Client: The target is a bacterial HicA family toxin, from a toxin-antitoxin system.

Target sequence: MAQIDKLIRKAIENPKNVRFSELCKLCEYSGMVLRQGDGSHKVYTRKEPPAFSLSLQEKDGMAKAYQVRQLINKLIELELIR

Starting antibody Fv, with heavy (HC) and light (LC) chains each numbered sequentially: VH: QVQLQESGPGLVKPSETLSLTCTVSGGSVDSDWVNWGWIRQPPGKGLEWIGSIDVDRITKYNPSLKSRVTISVDTSKNQFSLKMNSMTAADTAVYYCARQHTIIKRGGPILRLHYFDYWGQGTLVTVSS VL: QSALTQPPSVSGAPGQRVAISCTGSSANINPRNNVHWYQQLPRTAPKLLIYGSSYRASGVPDRFSGSQSGTSASLVITGLQPEDEADYFCQSYDSSLKASVFGTGTKVTVL

A model of the two together, with the target as the first chain:
Amino acid sequence: MAQIDKLIRKAIENPKNVRFSELCKLCEYSGMVLRQGDGSHKVYTRKEPPAFSLSLQEKDGMAKAYQVRQLINKLIELELIR
Amino acid sequence: QVQLQESGPGLVKPSETLSLTCTVSGGSVDSDWVNWGWIRQPPGKGLEWIGSIDVDRITKYNPSLKSRVTISVDTSKNQFSLKMNSMTAADTAVYYCARQHTIIKRGGPILRLHYFDYWGQGTLVTVSS
Amino acid sequence: QSALTQPPSVSGAPGQRVAISCTGSSANINPRNNVHWYQQLPRTAPKLLIYGSSYRASGVPDRFSGSQSGTSASLVITGLQPEDEADYFCQSYDSSLKASVFGTGTKVTVL
């Protein structure tokens, strides 16, 4: 819990400085499961309503900043982080 | 500090398209967790939010205006713009551009705050033959 | 038209206390959607006064205060000054409309 909270704070403070593995952890924290893909391209899906999917792509070990923002905005909209 | 300045024509003929530009200085139009918004005020009346755009080019529009409004960003000039089609006399107003914060950064709960901290001076747009 | 409701006007003598109400709905005033306040002096742009229901913007005197309860919010001006004569607007985010909404506006008159 405390490490996930720190990761959420990191993602908010600097979306450009989030590793791809860290973005994947955030998806898993939110109850999303890997639906397809591996390595540098993964699709995570939240099946529990409200359902949604995110397509994630790695670049040089890092997450793309817009995908970090997409996830954070969705988590706040759905009240899944506080 | 961040400053916003509207530019564009003050007079628009009925049925034509309004085109306004807001120049941002002292900050970047590509800043995280802010929206760049347009708000208007008919003479002697209240404020009406038109719409906004974020760093990822996601737009949100007032449902009553959505069918005729487009907001866009030009990063090379550090500007954002408003186009509004099919202008009528009812669209006569002072038009403001403004920066909107979206996320509170205090310790404690993460909250979505949608407040406008910097505003342009406004530009009067009159719709008249 | 979706707007937050404010009284059209309030008045007070210098030094007095005035309060401006802002009434919305559960979709636009709630613990997650706070209320912000703007002061608009004649022929000028609005200026942020209060954000997050109770935080004063930089440079705003402490005689301005805000609060929120239920689906309503309030702006209070104590020690009313002649320069406080202006229009005041509340604003929030409406989750149902996914839109920013402004209040109807209140003219404060200093007697």
């Amino acid at each position: 819990m405390a490490q996930i909270d720190k990761l959420i704070r990191k993602a908010i403070e600097n979306p450009k400085n989030v590793r791809f593995s860290e973005l994947c952890k955030l998806c898993e924290y939110s109850g999303m499961v890997l639906r397809q893909g591996d390595g540098s391209h993964k699709v995570y899906t939240r099946k529990e309503p409200p359902a949604f999917s995110l397509s994630l792509q790695e670049k040089d070990g890092m997450a793309k900043a817009y995908q970090v923002r997409q996830l954070i905005n969705k988590l706040i909209e759905l009240e899944l982080i506080r | 500090q961040v400053q916003l300045q509207e530019s564009g024509p003050g007079l628009v003929k009925p049925s034509e398209t309004l085109s306004l530009t807001c120049t941002v200085s002292g900050g970047s139009v590509d800043s995280d967790w802010v929206n760049w918004g347009w708000i208007r005020q008919p003479p002697g009346k209240g404020l009406e939010w038109i719409g906004s755009i974020d760093v990822d080019r996601i737009t949100k529009y007032n449902p009553s205006l959505k069918s005729r409004v487009t907001i866009s960003v030009d990063t090379s000039k550090n500007q954002f713009s408003l186009k509004m089609n099919s202008m009528t006399a009812a669209d006569t107003a002072v038009y403001y551009c403004a920066r909107q914060h979206t996320i509170i950064k205090r310790g404690g709960p993460i909250l979505r705050l949608h407040y406008f901290d910097y505003w342009g001076q406004g530009t009067l747009v009159t719709v008249s033959s | 038209q979706s707007a937050l409701t404010q009284p059209p006007s309030v008045s007070g003598a210098p030094g007095q206390r005035v309060a401006i109400s802002c009434t919305g709905s559960s979709a636009n005033i709630n613990p997650r959607n706070n209320v912000h306040w703007y002061q608009q002096l004649p022929r000028t742009a609005p200026k942020l006064l209060i954000y997050g229901s109770s935080y004063r913007a930089s440079g705003v005197p402490d005689r301005f205060s805000g609060s929120q309860s239920g689906t309503s919010a309030s702006l209070v001006i104590t020690g009313l000054q002649p320069e406080d004569e202006a229009d005041y607007f509340c604003q929030s985010y409406d989750s149902s409309l996914k839109a920013s909404v402004f209040g109807t506006g209140t003219k404060v008159t200093v007697l």

Consultant: All structures and binding effects here are computational predictions, not experimental measurements.

Client: The first variant changes HC serine 31 to glutamate and HC lysine 60 to tyrosine. Neither original residue has a steady contact with the target. Does it gain or lose affinity?

Consultant: Neither gain nor loss is predicted. The new side chains also make no lasting contact, which probably explains it. The starting design stays.

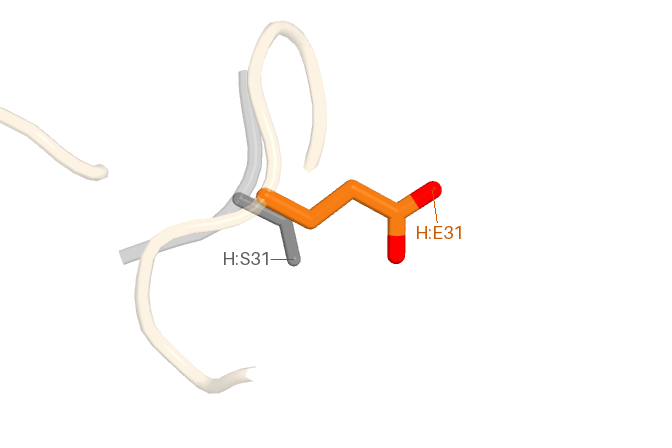
HC serine 31 to glutamate, with no target residue near enough to draw; close-ups show old side chains in gray, new ones in orange and target residues in blue. These views use one predicted model apiece and draw its polar contacts as dashes; a bond that most other predictions lack is treated as absent in the text.

Client: HC Asp56 lies against target Tyr66 and forms a salt bridge with target Arg69, while LC Arg32 touches target Glu79. Following HC aspartate 56 to asparagine and LC arginine 32 to methionine, how does binding compare?

Consultant: Predicted binding is far worse, with no reliable bound arrangement, so both edits are dropped. Each removes a charge facing an opposite charge on the target, and either loss could be responsible.

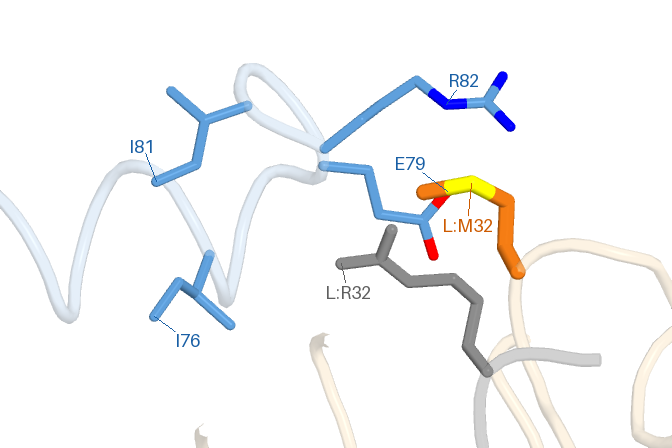
LC arginine 32 to methionine, with target Ile76, Glu79, Ile81 and Arg82.

Client: HC Ile110 rests against target Ile12, Ile76 and Arg82. Would HC isoleucine 110 to aspartate be an upgrade?

Consultant: No, a large predicted downgrade, and isoleucine stays. The antibody can no longer be placed with confidence. Burying a carboxylate against two isoleucines likely costs both hydrophobic packing and the water that normally surrounds the charge.

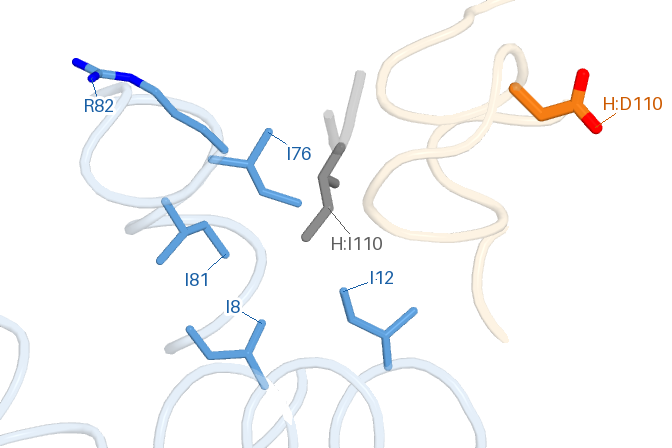
HC isoleucine 110 to aspartate, overlaid on the earlier design's pose, with target Ile12, Ile76, Ile81 and Arg82.

Client: What is the expected effect of HC valine 55 to isoleucine with LC asparagine 34 to tyrosine?

Consultant: HC Val55 touches target Arg69, and LC Asn34 has no steady partner on the target. The pair is expected to enhance binding and becomes the best design so far. HC Ile55 still meets Arg69, while LC Tyr34 makes no consistent contact. The extra carbon at HC 55 may fit the arginine more snugly, but the contacts don't reveal which edit helps.

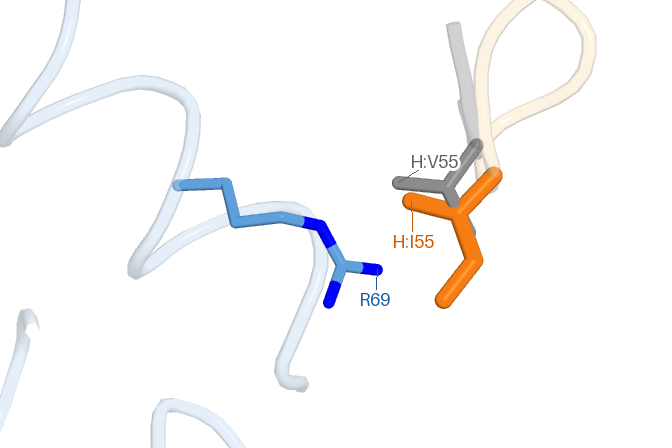
HC valine 55 to isoleucine, beside target Arg69.

Client: With HC Ile55 now against target Arg69, does HC isoleucine 55 to tryptophan gain or lose affinity?

Consultant: It loses a great deal of predicted affinity and yields no dependable complex, so isoleucine is kept. The bulky indole may crowd target Arg69 and disturb its salt bridges to the antibody.

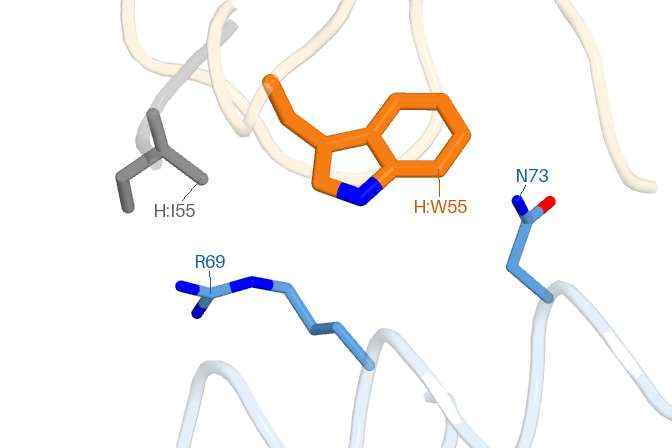
HC isoleucine 55 to tryptophan, with target Arg69 and Asn73.

Client: HC Asp32 touches target Pro15 and forms a salt bridge with target Arg69; HC Pro109 has no stable contact. After HC aspartate 32 to glutamate and HC proline 109 to arginine, how does the variant compare with the best design so far?

Consultant: It is predicted to bind better, and both edits are carried forward. HC Glu32 keeps the same partners, HC Arg109 only grazes target Arg82, and the unedited HC Lys105 gains a salt bridge to target Glu13. The longer acid may reach Arg69 more easily, or losing proline may let the third HC binding loop settle differently. The two contributions can't be separated.

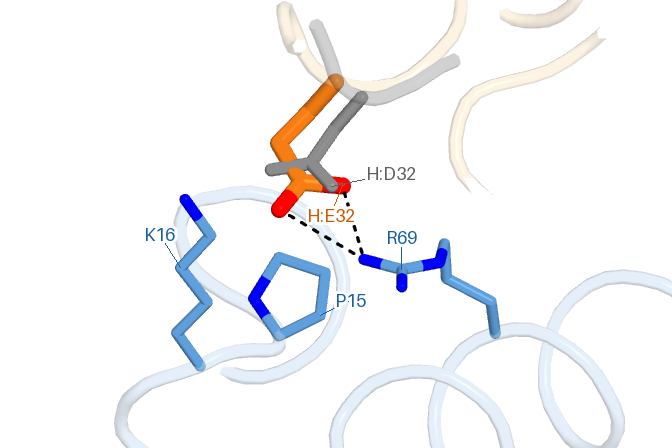
HC aspartate 32 to glutamate, with target Pro15, Lys16 and Arg69.

Client: Suppose we change LC alanine 57 to proline, at a position with no steady target contact. Is that an upgrade?

Consultant: More of a wash in the predictions, so alanine stays. The proline doesn't engage the target either. Elsewhere, HC Arg109 comes close to the similarly charged target Arg82, with no evident net cost.

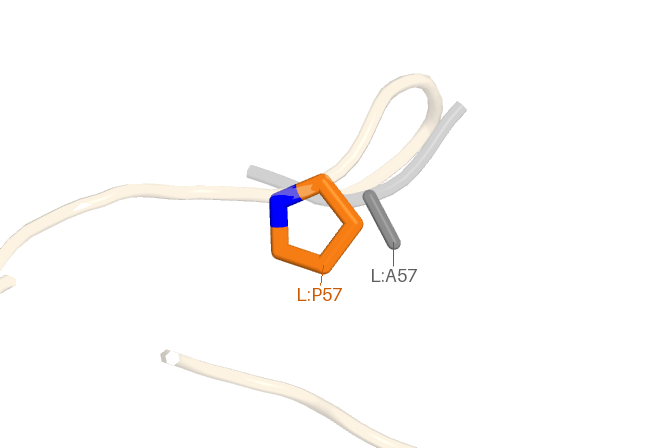
LC alanine 57 to proline, with no target residue close enough to show.

Client: What should I expect from HC aspartate 56 to asparagine combined with LC arginine 32 to lysine?

Consultant: HC Asp56 contacts target Tyr66 and pairs with target Arg69, and LC Arg32 now forms a salt bridge with target Glu79. The edits are expected to diminish binding sharply, and neither is kept. No convincing pose emerges. Because lysine preserves the LC charge, suspicion falls on neutralizing HC Asp56, although lysine may also fail to match arginine's reach and hydrogen bonding.

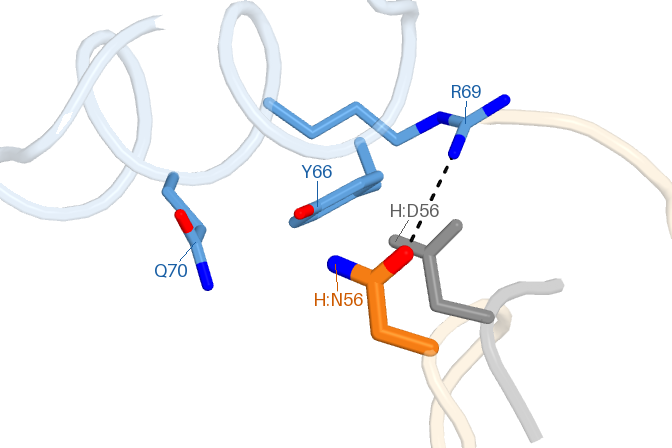
HC aspartate 56 to asparagine, with target Tyr66, Arg69 and Gln70.

Client: HC Ile55 and Asp56 both meet target Arg69, and the aspartate also touches target Tyr66. Does affinity rise or fall with HC isoleucine 55 to tyrosine and HC aspartate 56 to arginine?

Consultant: Predicted affinity falls steeply, and the variant is set aside. There is no trustworthy structure to inspect, but the new arginine would plausibly repel target Arg69, and the tyrosine ring may crowd it.

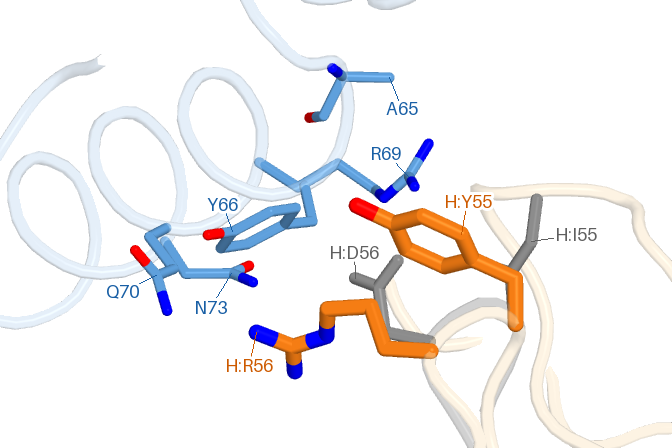
HC isoleucine 55 to tyrosine and aspartate 56 to arginine, overlaid on the earlier design's pose, with target Tyr66, Arg69 and Asn73.

Client: HC Glu32 sits against target Pro15 and pairs with target Arg69. How does binding compare after HC glutamate 32 to tryptophan?

Consultant: Modelled binding is far worse, with no well-defined complex, so glutamate remains. Both acids tried here make the salt bridge, whereas tryptophan cannot. That loss, the added bulk or both are the likely cause.

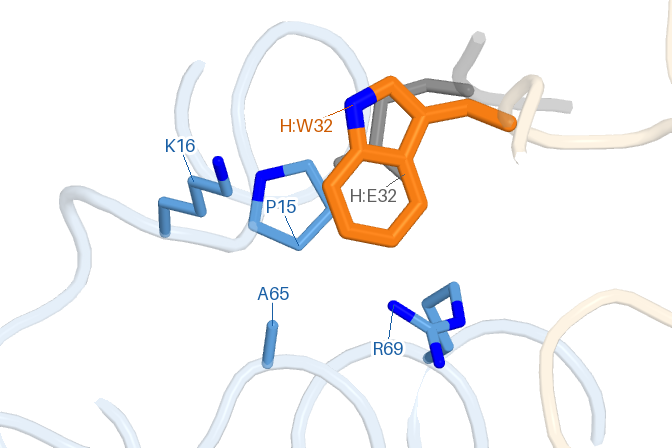
HC glutamate 32 to tryptophan, with target Pro15, Lys16, Ala65 and Arg69.

Client: Would HC aspartate 56 to glutamate plus HC isoleucine 103 to glycine be an upgrade? The aspartate meets target Tyr66 and Arg69, and the isoleucine leans on target Ile76.

Consultant: No, a severe computed downgrade, and neither edit is adopted. The antibody's placement becomes uncertain. Glutamate keeps the charge but may be too long, while glycine removes a hydrophobic contact and may loosen the loop. Either could account for the result.

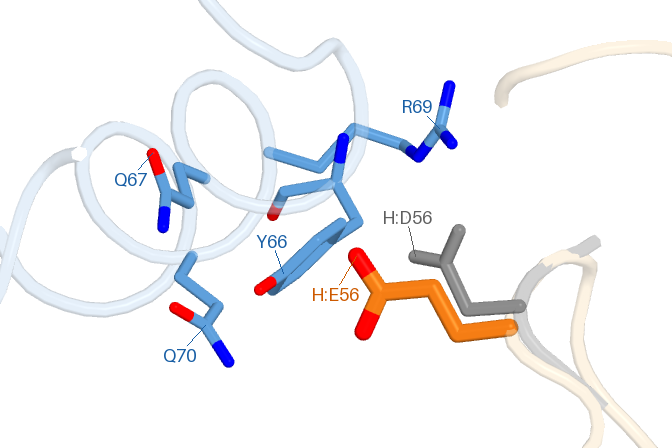
HC aspartate 56 to glutamate, overlaid on the earlier design's pose, with target Tyr66, Gln67, Arg69 and Gln70.

Client: HC Lys105 has its salt bridge to target Glu13, and LC Leu97 makes no lasting contact. What is the expected effect of HC lysine 105 to isoleucine and LC leucine 97 to threonine?

Consultant: They are expected to enhance binding, making this the best design so far. HC Ile105 gives up the salt bridge and lies against target Arg9 and Ile12, while LC Thr97 has no steady contact. Nonpolar packing may be worth more here than an ion pair competing with water, though the LC edit could also contribute.

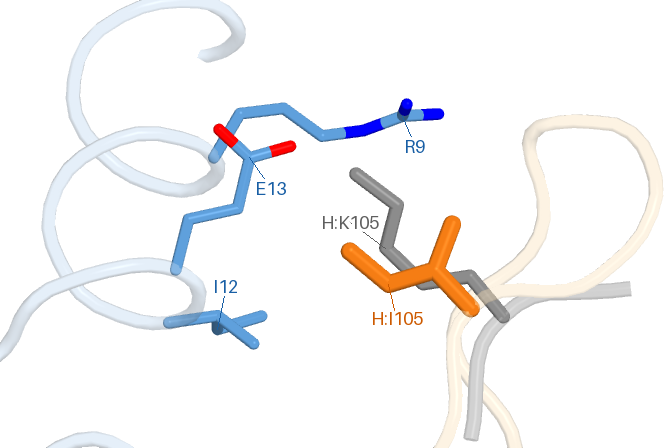
HC lysine 105 to isoleucine, with target Arg9, Ile12 and Glu13.

Client: HC Ile103 touches target Ile76. Does HC isoleucine 103 to leucine gain or lose affinity?

Consultant: It gains predicted affinity and is carried forward. HC Leu103 reaches both target Ile12 and Ile76, although HC Trp33 loses its contact with target Pro15. Leucine is the same size but branches farther from the backbone, which probably helps it span the two target helices that carry those isoleucines.

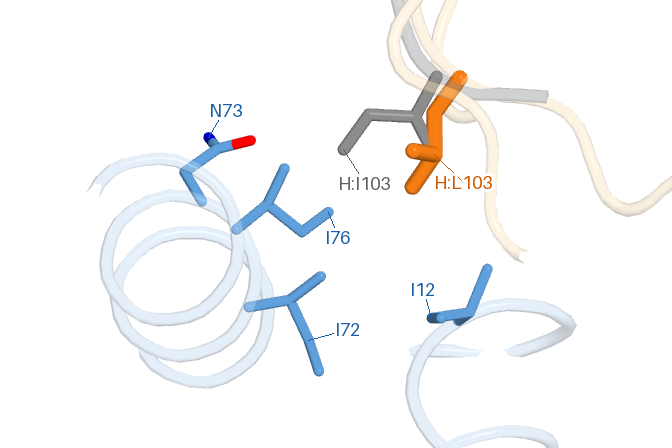
HC isoleucine 103 to leucine, with target Ile12, Ile72, Asn73 and Ile76.

Client: Following HC lysine 60 to tyrosine and HC histidine 114 to tyrosine, how does the antibody compare with the best design so far?

Consultant: Neither original residue consistently touches the target. The variant is predicted to bind comparably, so it isn't adopted. Neither tyrosine finds a steady partner, so their rings apparently add nothing to the interface.

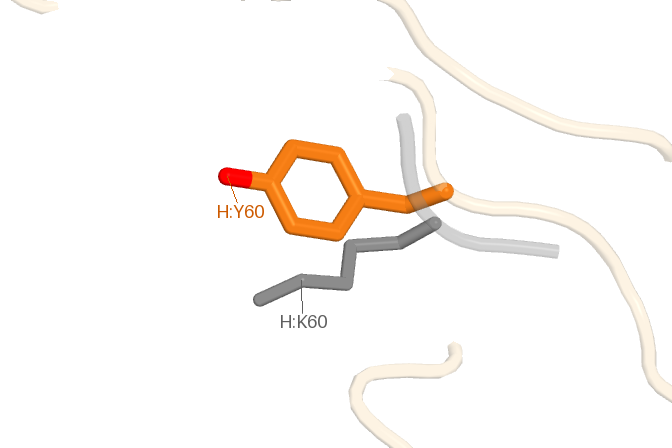
HC lysine 60 to tyrosine, with no target residue within drawing distance.

Client: LC Ala57 still has no stable target contact. Would LC alanine 57 to proline be an upgrade in the current design?

Consultant: No, it is again a predicted wash, and alanine is retained. Proline still makes no lasting contact, which suggests the intervening edits haven't brought this position into play.

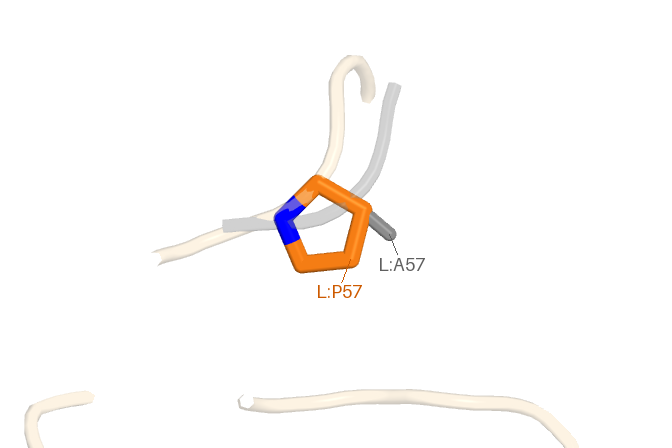
LC alanine 57 to proline, with no target residue near enough to appear.

Client: HC Glu32 touches target Pro15 and pairs with target Arg69, which HC Ile55 also contacts. What should I expect from HC glutamate 32 to proline and HC isoleucine 55 to leucine?

Consultant: Binding is expected to diminish greatly, and both edits are discarded. No reliable pose is found. Proline removes the salt bridge and constrains the backbone, a plausible cause, but leucine's different shape may matter too.

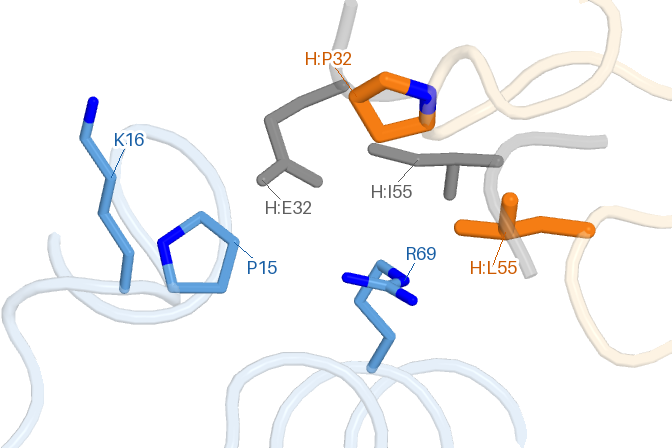
HC glutamate 32 to proline and isoleucine 55 to leucine, with target Pro15, Lys16 and Arg69.

Client: Is affinity gained or lost with HC glycine 108 to lysine and HC isoleucine 110 to aspartate?

Consultant: The backbone of HC Gly108 hydrogen-bonds to target Arg9. HC Ile110 nestles among target Ile12, Ile76, Ile81 and Arg82, sharing a backbone-to-backbone hydrogen bond with that arginine. The variant loses heavily in predicted affinity and isn't kept. It has no credible bound pose. This aspartate was already very damaging alone, probably by putting charge in a hydrophobic patch, so the lysine's own effect is unknown.

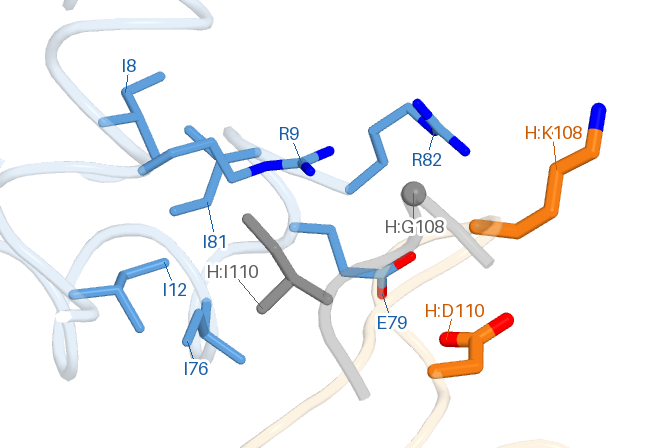
HC glycine 108 to lysine and isoleucine 110 to aspartate, overlaid on the earlier design's pose, with target Arg9, Ile12, Ile76, Ile81 and Arg82.

Client: Which design is best overall?

Consultant: The one that adds HC Leu103 to the earlier HC Glu32, Ile55, Ile105 and Arg109 and LC Tyr34 and Thr97. It is predicted to bind far better than the start, with a confidently modelled interface.

Its sequence: VH: QVQLQESGPGLVKPSETLSLTCTVSGGSVDSEWVNWGWIRQPPGKGLEWIGSIDIDRITKYNPSLKSRVTISVDTSKNQFSLKMNSMTAADTAVYYCARQHTLIIRGGRILRLHYFDYWGQGTLVTVSS VL: QSALTQPPSVSGAPGQRVAISCTGSSANINPRNYVHWYQQLPRTAPKLLIYGSSYRASGVPDRFSGSQSGTSASLVITGLQPEDEADYFCQSYDSSTKASVFGTGTKVTVL

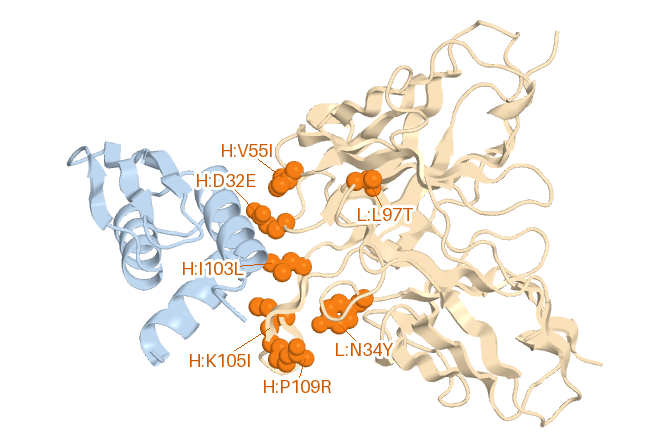
The whole final complex, with the target in pale blue, the binder in pale orange and side chains that differ from the start as orange spheres.

Client: What does this target want from a binder?

Consultant: The predictions favor aliphatic side chains over the hydrophobic patch around target Ile12 and Ile76: leucine at HC 103, isoleucine at HC 110 and probably isoleucine at HC 105. The same loop adds backbone hydrogen bonds from HC Gly108 to target Arg9 and from HC Ile110 to target Arg82.

Around target Arg69, they favor two acids, HC Glu32 and Asp56, with a modestly sized branched residue such as isoleucine at HC 55. At the edge, LC Arg32 pairs with target Glu79 and hydrogen-bonds to the backbone of target Glu77. HC Asp56 and LC Arg32 look worth keeping, though neither is ever edited alone.

Two unedited residues are supported by their modelled contacts only. HC Trp33 hydrogen-bonds to the backbone of target Ile12 and lies against target Ile12, Arg69, Ile72 and Asn73. HC Arg112 hydrogen-bonds to target Asn73 and touches target Ile76.

The predictions argue against an acid at HC 110, large rings at HC 32 or 55, and removing or reversing the negative charges beside target Arg69. Variants confined to positions without target contacts change little. The predicted gains come with edits that preserve the salt bridges to Arg69 while refining the contacts around it and across the hydrophobic patch.